Substitutions in a minibinder designed against a DJ-1/PfpI domain-containing protein

Target, from Mycoplasmatota (possibly one domain of the protein): MKGLIVLGNGFEDVEAISVIDVLRRSKLEIDTVTNNKTLEVETAFGITLYAQKFLKDVNEKDYDFLVIPGGRAVRTVWGNDRDLPELITKFVTAKKLVAAICAGPLLVGRLGYYKDLPYTCFPGSETYITAGKYSPKEGVITAGNFITAKAMGYAIDFGLAIIEYLQGQRQREQIYQSIRGEL

Starting binder, 70 residues: GPPLGSFDEAMDRALARAIDSFRDPDKDEETVRDQYNYFLEMLREDGDEAGQRELRRAYNEAMAARRRRR

In silico complex, binder last:
């Protein structure tokens, strides 16, 4: 199984990198994609890295899941992007996993895709979401073809929830023990 | 569904929903406070000091009204 994670200037460092790290430990492929004008991406806290692909160059049919981190990028880079809503809709229409953390759920929920489902997000982001069952006390929620997580402090649990969704609870537990240095 | 407007327009609508939440006596106070802090920080990042003062005034008035109803 192969995933996409969206990177753009100001993406949250831990939310994205923790997910990439944890998923690759579980032998899940994940490509980094950006809507920046170049492949160079600066994180929310000033780290510079390179994404693997441009968002405009990916085909949803080549991927099994989509991951959207938070950070100021949600407001400053992705909020007005024209291609990202289309990509999200393709994954949702294909009934593929769309996982979002922190401010990231805003981008999915504003399109109405959390209707009748529980979701969480960084507090305040729910003001952009008019359909769905806002669940602010939950750190990570799996509902339908969606996973939502509240904030950076849940980034590892968010990655483990993606592993559970795709590979089952036994694999989640094995990775959970391994990343803590326990066998 | 309808096309997405600009994110600034979306922010204006979300801010209006938050202010409505301040004034809703049945809305959970922790949620209301989190929405206040969220938009206060956003206005601070934008350098909008007048907006910060207006938001703070609206919030303080709403919280005072909640205390009077108890």
């Amino acid at each position: 199984m192969k995933g996409l994670i969206v990177l753009g200037n100001g993406f949250e460092d831990v939310e994205a990198i923790s997910v990439i790290d944890v998923l690759r430990r579980s032998k899940l492929e994940i490509d980094t994609v950006t809507n920046n004008k170049t492949l160079e991406v600066e994180t929310a806290f000033g780290i510079t890295l390179y994404a693997q692909k441009f968002l405009k160059d990916v085909n949803e049919k080549d991927y099994d899941f989509l991951v959207i981190p938070g950070g100021r990028a949600v407001r400053t880079v992705w909020g007005n992007d024209r291609d990202l809503p289309e990509l999200i809709t393709k994954f949702v229409t294909a009934k593929k996993l769309v996982a979002a953390i922190c401010a990231g759920p805003l981008l999915v929920g504003r399109l109405g895709y959390y209707k009748d489902l529980p979701y969480t997000c960084f507090p305040g982001s729910e003001t952009y979401i008019t359909a769905g069952k806002y669940s602010p006390k939950e750190g990570v929620i799996t509902a339908g073809n969606f996973i939502t997580a509240k904030a950076m402090g849940y980034a590892i649990d968010f990655g483990l929830a993606i592993i559970e969704y795709l590979q089952g609870q036994r694999q989640r537990e094995q990775i959970y023990q391994s990343i803590r240095g326990e066998l | 569904g309808p096309p997405l407007g600009s994110f600034d327009e979306a922010m204006d609508r979300a801010l209006a929903r938050a202010i409505d939440s301040f004034r809703d006596p049945d809305k959970d106070e922790e949620t209301v406070r989190d929405q206040y802090n969220y938009f206060l920080e956003m206005l601070r990042e934008d350098g909008d000091e007048a907006g910060q003062r207006e938001l703070r005034r609206a919030y303080n008035e709403a919280m005072a009204a909640r205390r009077r109803r108890r």

The target site included Arg75, Gly79, Asn80, Pro85, Leu106, Leu111 and the stretch from Phe122 to Tyr128. The binder faced it with an N-terminal loop and its first two helices. Below, residues numbered 75 or higher are the target's, and all others the binder's. All structures and binding effects were computed and await experimental confirmation.

The first variant, D34E+Q35K, altered helix 2, where Asp34 lay against target Pro123 and Gln35 hydrogen-bonded to Glu126 and touched Thr127. It was predicted to underperform the starting design by far. No reliable binding arrangement emerged; the longer side chains may have fitted poorly.

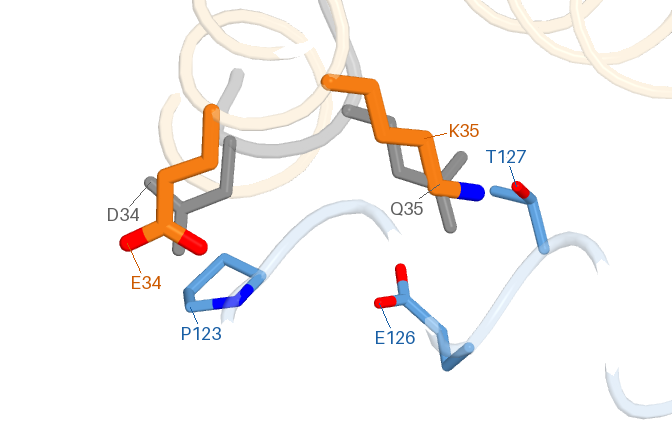
D34E+Q35K near target Pro123, Glu126 and Thr127, with old side chains gray, new ones orange and target residues blue. In every panel, a dashed line is a polar contact in that particular model; only those that persist from model to model count as bonds in the text.

D34F+Q35Y put aromatic rings at the same two positions. Modelling suggested it may well bind far less tightly than the starting design. Its placement was uncertain, possibly because bulky rings suited this polar patch badly.

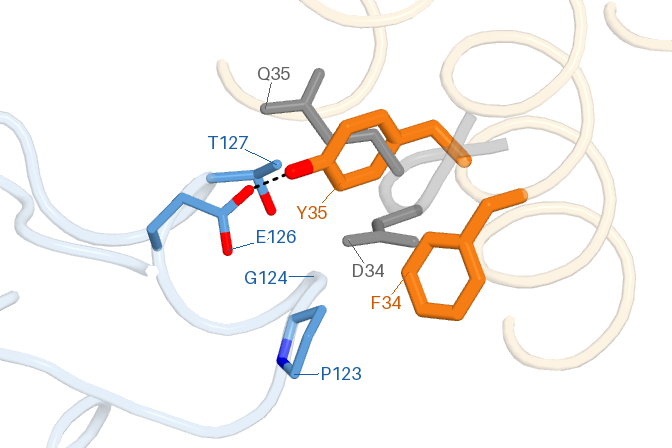
D34F+Q35Y near target Pro123, Glu126 and Thr127.

F7Y+R17L changed helix 1. Phe7 nestled among target Arg75, Gly79, Leu106 and Tyr128, its backbone hydrogen-bonded to Asn80, while Arg17 bonded to the Thr127 backbone. Predicted binding was much weaker, with no dependable complex. An added hydroxyl may have crowded the pocket, and leucine could not supply arginine's hydrogen bond.

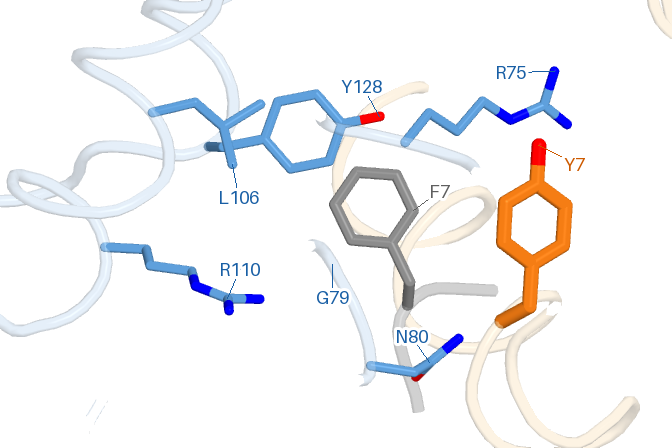
F7Y, overlaid on the earlier pose, near target Arg75, Leu106 and Tyr128.

F7R+F39I replaced that pocket residue and Phe39, which rested on target Thr127 from helix 2. The pair was computed to be strongly detrimental, leaving the binder's position unresolved. A positive charge beside Arg75 and Leu106 was a plausible cause.

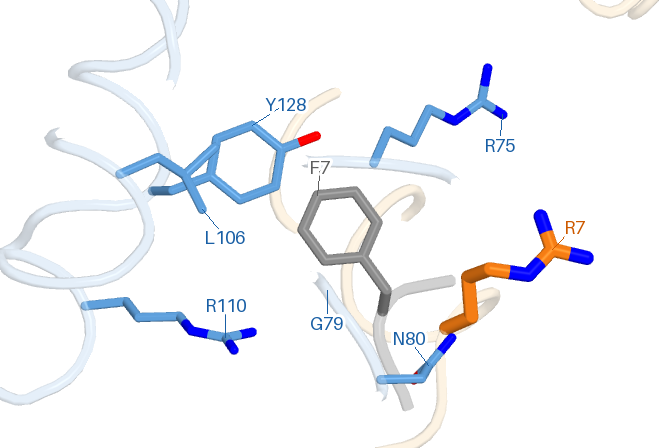
F7R, overlaid on the earlier pose, near target Arg75, Leu106 and Tyr128.

F7W+Q52M enlarged Phe7 and changed Gln52, a helix 3 residue without stable target contact. The variant was expected to lose affinity. Trp7 kept the pocket contacts and also pressed on Asn80, but Met11 left Tyr128, suggesting that the larger ring disturbed nearby packing. Met52 made no lasting contact.

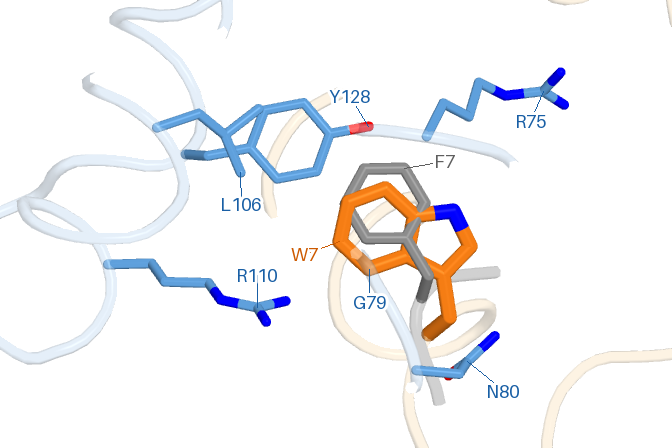
F7W near target Arg75, Asn80, Leu106 and Tyr128.

A10P+D34L replaced Ala10, which touched target Tyr128, and Asp34 beside Pro123. With both in place, modelled binding was far weaker than at the start, and no convincing complex formed. Proline may have distorted helix 1, although the loss of Asp34 could also have been responsible.

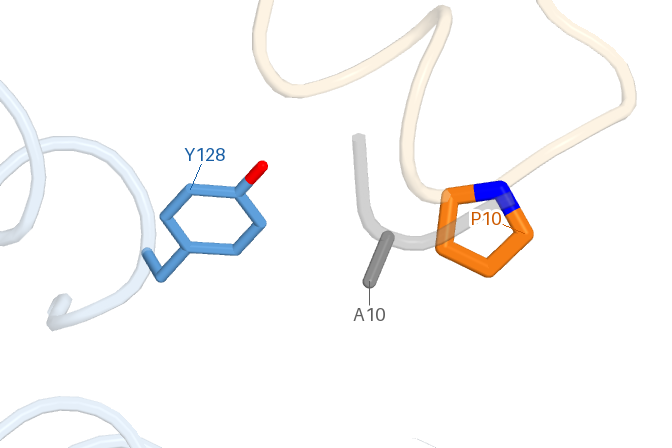
A10P, overlaid on the earlier pose, near target Tyr128.

F7W+M42K paired tryptophan in the pocket with replacement of Met42, which lay on target Arg75 from helix 2. It underperformed the starting design in the predictions. Lys42 only grazed Arg75, consistent with charge repulsion. Met11 again lost Tyr128, pointing to Trp7 as the source of that shift.

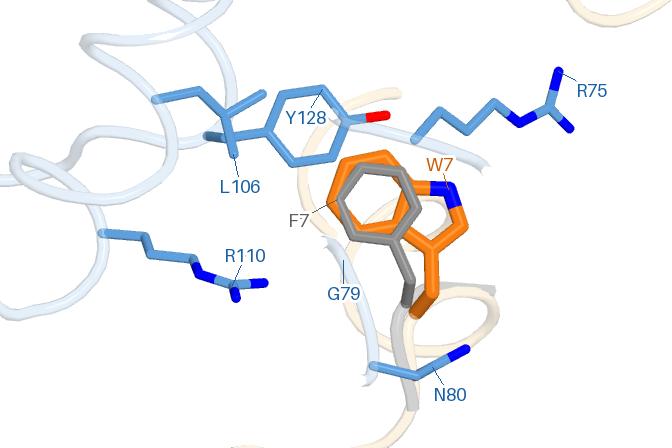
F7W near target Arg75, Gly79, Leu106 and Tyr128.

D34F+F39N changed the residues facing target Pro123 and Thr127. It was modelled as likely to bind far less tightly, and could not be placed reliably. Losing either the aspartate or the ring at 39 might have been to blame.

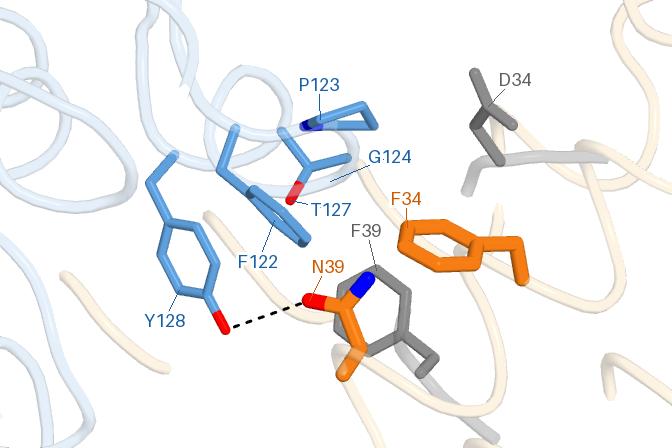
D34F+F39N near target Pro123, Thr127 and Tyr128.

A14T+D34M replaced Ala14, tucked against target Thr127 and Tyr128, along with Asp34. Predicted binding was much weaker, again without a credible complex. Branched threonine may have lacked room, but every Asp34 replacement so far had fared similarly.

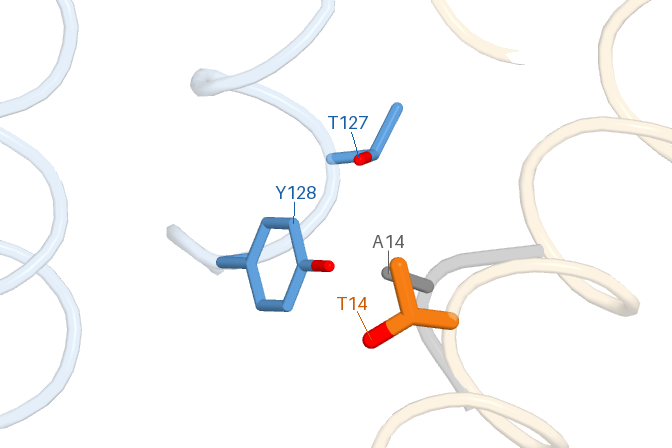
A14T, overlaid on the earlier pose, near target Thr127 and Tyr128.

M11R+Y38D changed two residues contacting target Tyr128; Tyr38 also covered Gly124. The computed effect was strongly detrimental. Arg11 stayed on Tyr128, Asp38 moved to Pro123, and Asp34 and Gln35 lost their contacts, despite small additions elsewhere. Removing the ring may have shifted helix 2.

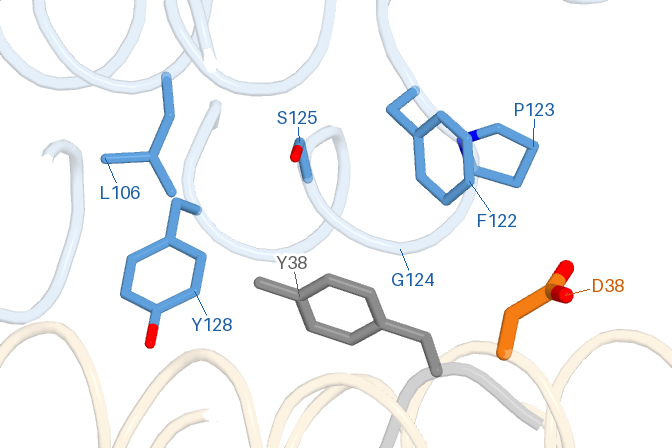
Y38D near target Pro123, Gly124 and Tyr128.

M11R+T31K replaced Met11 on target Tyr128 and Thr31, which brushed Glu126 and Tyr134 from helix 2. A large loss of affinity was predicted. Arg11 still touched Tyr128 and Lys31 lay against Tyr134, but Ala10 lost Tyr128. Both Arg11 variants may have suffered from positive charge near Arg75.

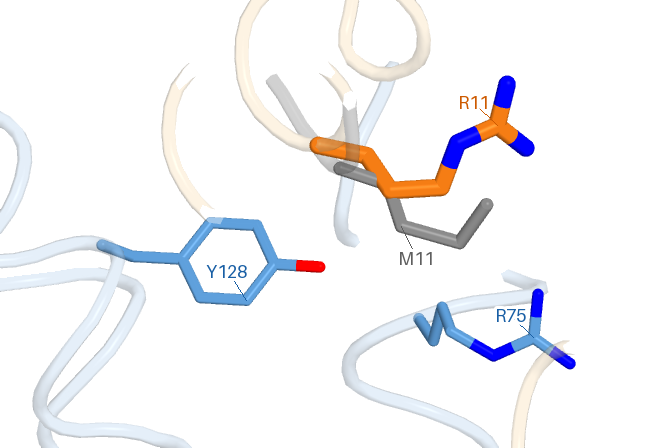
M11R near target Arg75 and Tyr128.

F7M+F39H replaced the phenylalanines in the pocket and on target Thr127. Modelled binding was stronger than at the start, and this became the best design so far. Met7 retained the pocket contacts, while His39 hydrogen-bonded to Thr127. A flexible nonpolar chain and a polar ring plausibly suited these spots, though their contributions were not separated.

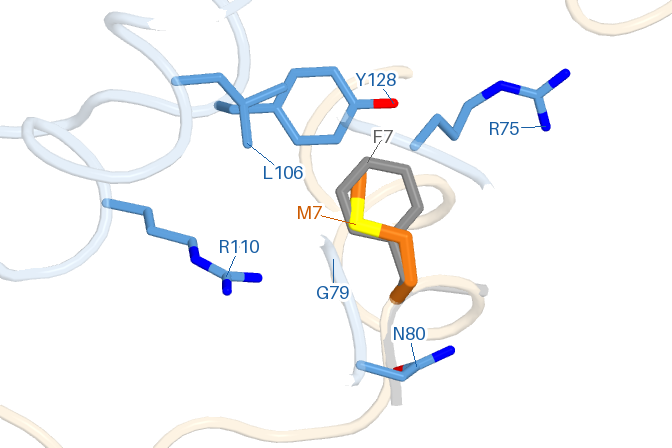
F7M near target Arg75, Gly79, Leu106 and Tyr128.

L4I+M11N was made on that design, where loop residue Leu4 touched target Pro85, Arg110 and Leu111, and Met11 touched Arg75 and Tyr128. It was predicted to roughly match the best design so far and was not kept. Ile4 lost Arg110, and Asn11 lost Arg75 but hydrogen-bonded to Tyr128, while Tyr38 reached Ser125. Gains and losses may have cancelled.

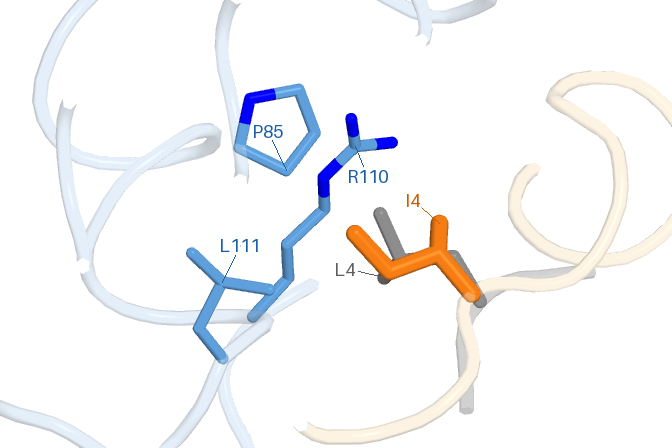
L4I near target Pro85, Arg110 and Leu111.

E29D+M42E changed Glu29, a helix 2 residue with no persistent target contact, and Met42 on Arg75. Modelling suggested it may well bind more tightly than the best design so far, which it replaced. Glu42 formed a salt bridge with Arg75 and a hydrogen bond to Tyr128, packing against both, and Tyr38 reached Ser125. Since Asp29 stayed clear of the target, charge complementarity at 42 was the likelier explanation, consistent with the lysine result.

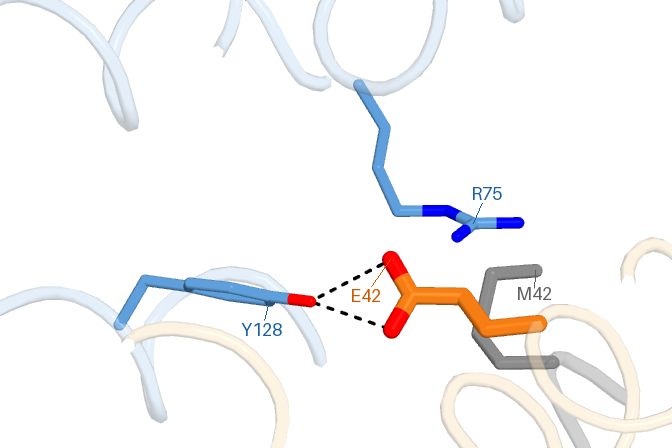
M42E near target Arg75 and Tyr128.

Y38S+D46Y replaced Tyr38, now spread over target Phe122, Gly124 and Ser125, and Asp46, a helix 2 salt-bridge partner of Arg75. Predicted binding was far weaker than for the best design so far, with no trustworthy placement. Losing both a broad packing surface and a charge pair probably explained this.

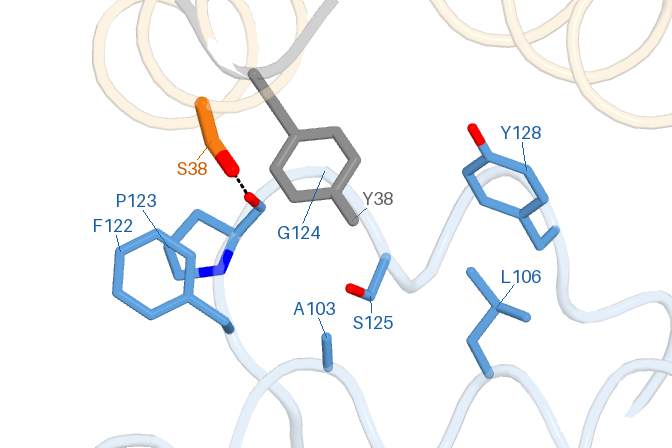
Y38S near target Phe122, Gly124 and Ser125.

D34N+H39E changed Asp34 on target Pro123 and His39, which bonded to Thr127 and touched Tyr128. The pair was computed to be strongly detrimental, gave no reliable complex and was dropped. Glu39 lacked a ring and may have been repelled by Glu126. The lone Pro123 contact did not explain why even asparagine might be unsuitable at 34.

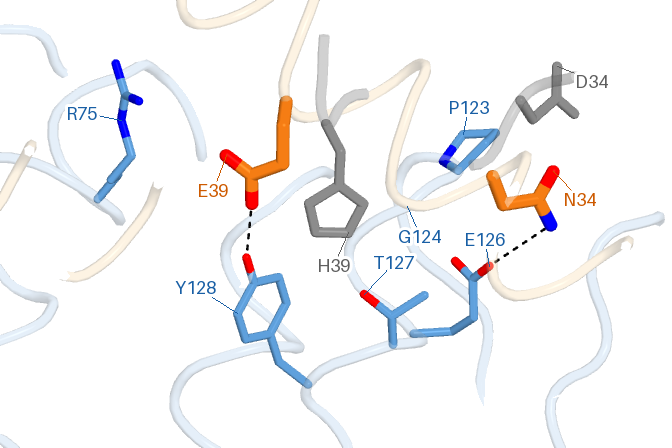
D34N+H39E near target Pro123, Glu126, Thr127 and Tyr128.

The best design overall carried F7M+E29D+F39H+M42E. It was predicted to bind far better than the start, through a confidently modelled interface.

Final binder: GPPLGSMDEAMDRALARAIDSFRDPDKDDETVRDQYNYHLEELREDGDEAGQRELRRAYNEAMAARRRRR

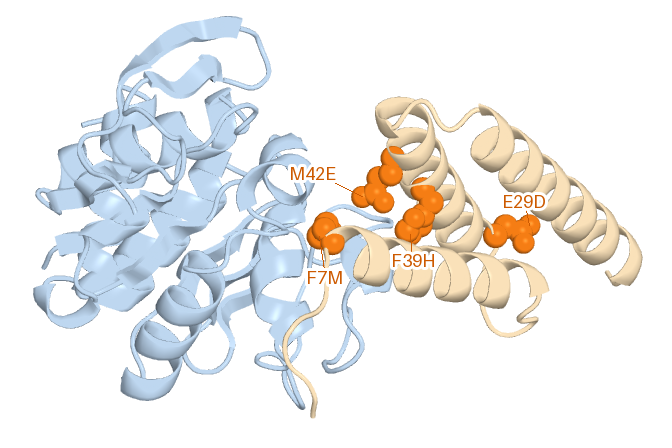
The final complex, with the target pale blue, the binder pale orange and side chains differing from the start as orange spheres.

The predictions favored acidic binder residues around target Arg75, which formed salt bridges with Glu42, Glu45 and Asp46 in the final design. They also favored enclosing Tyr128 with Met7, Ala10, Met11, Ala14, His39 and Glu42. Position 7 appeared to suit a medium-sized nonpolar side chain, 39 a ring able to hydrogen-bond to Thr127, and 38 an aromatic ring over Phe122, Gly124 and Ser125. The best design also retained Leu4 on Pro85 and Leu111, the hydrogen bonds of Arg17 and Gln35, and Asp34, whose replacement always accompanied a large predicted loss. The predictions argued against positive charge at 7, 11 or 42, rings larger than phenylalanine at 7, proline within helix 1 and small residues at 38. Because substitutions were always paired, each single-position preference remained an inference.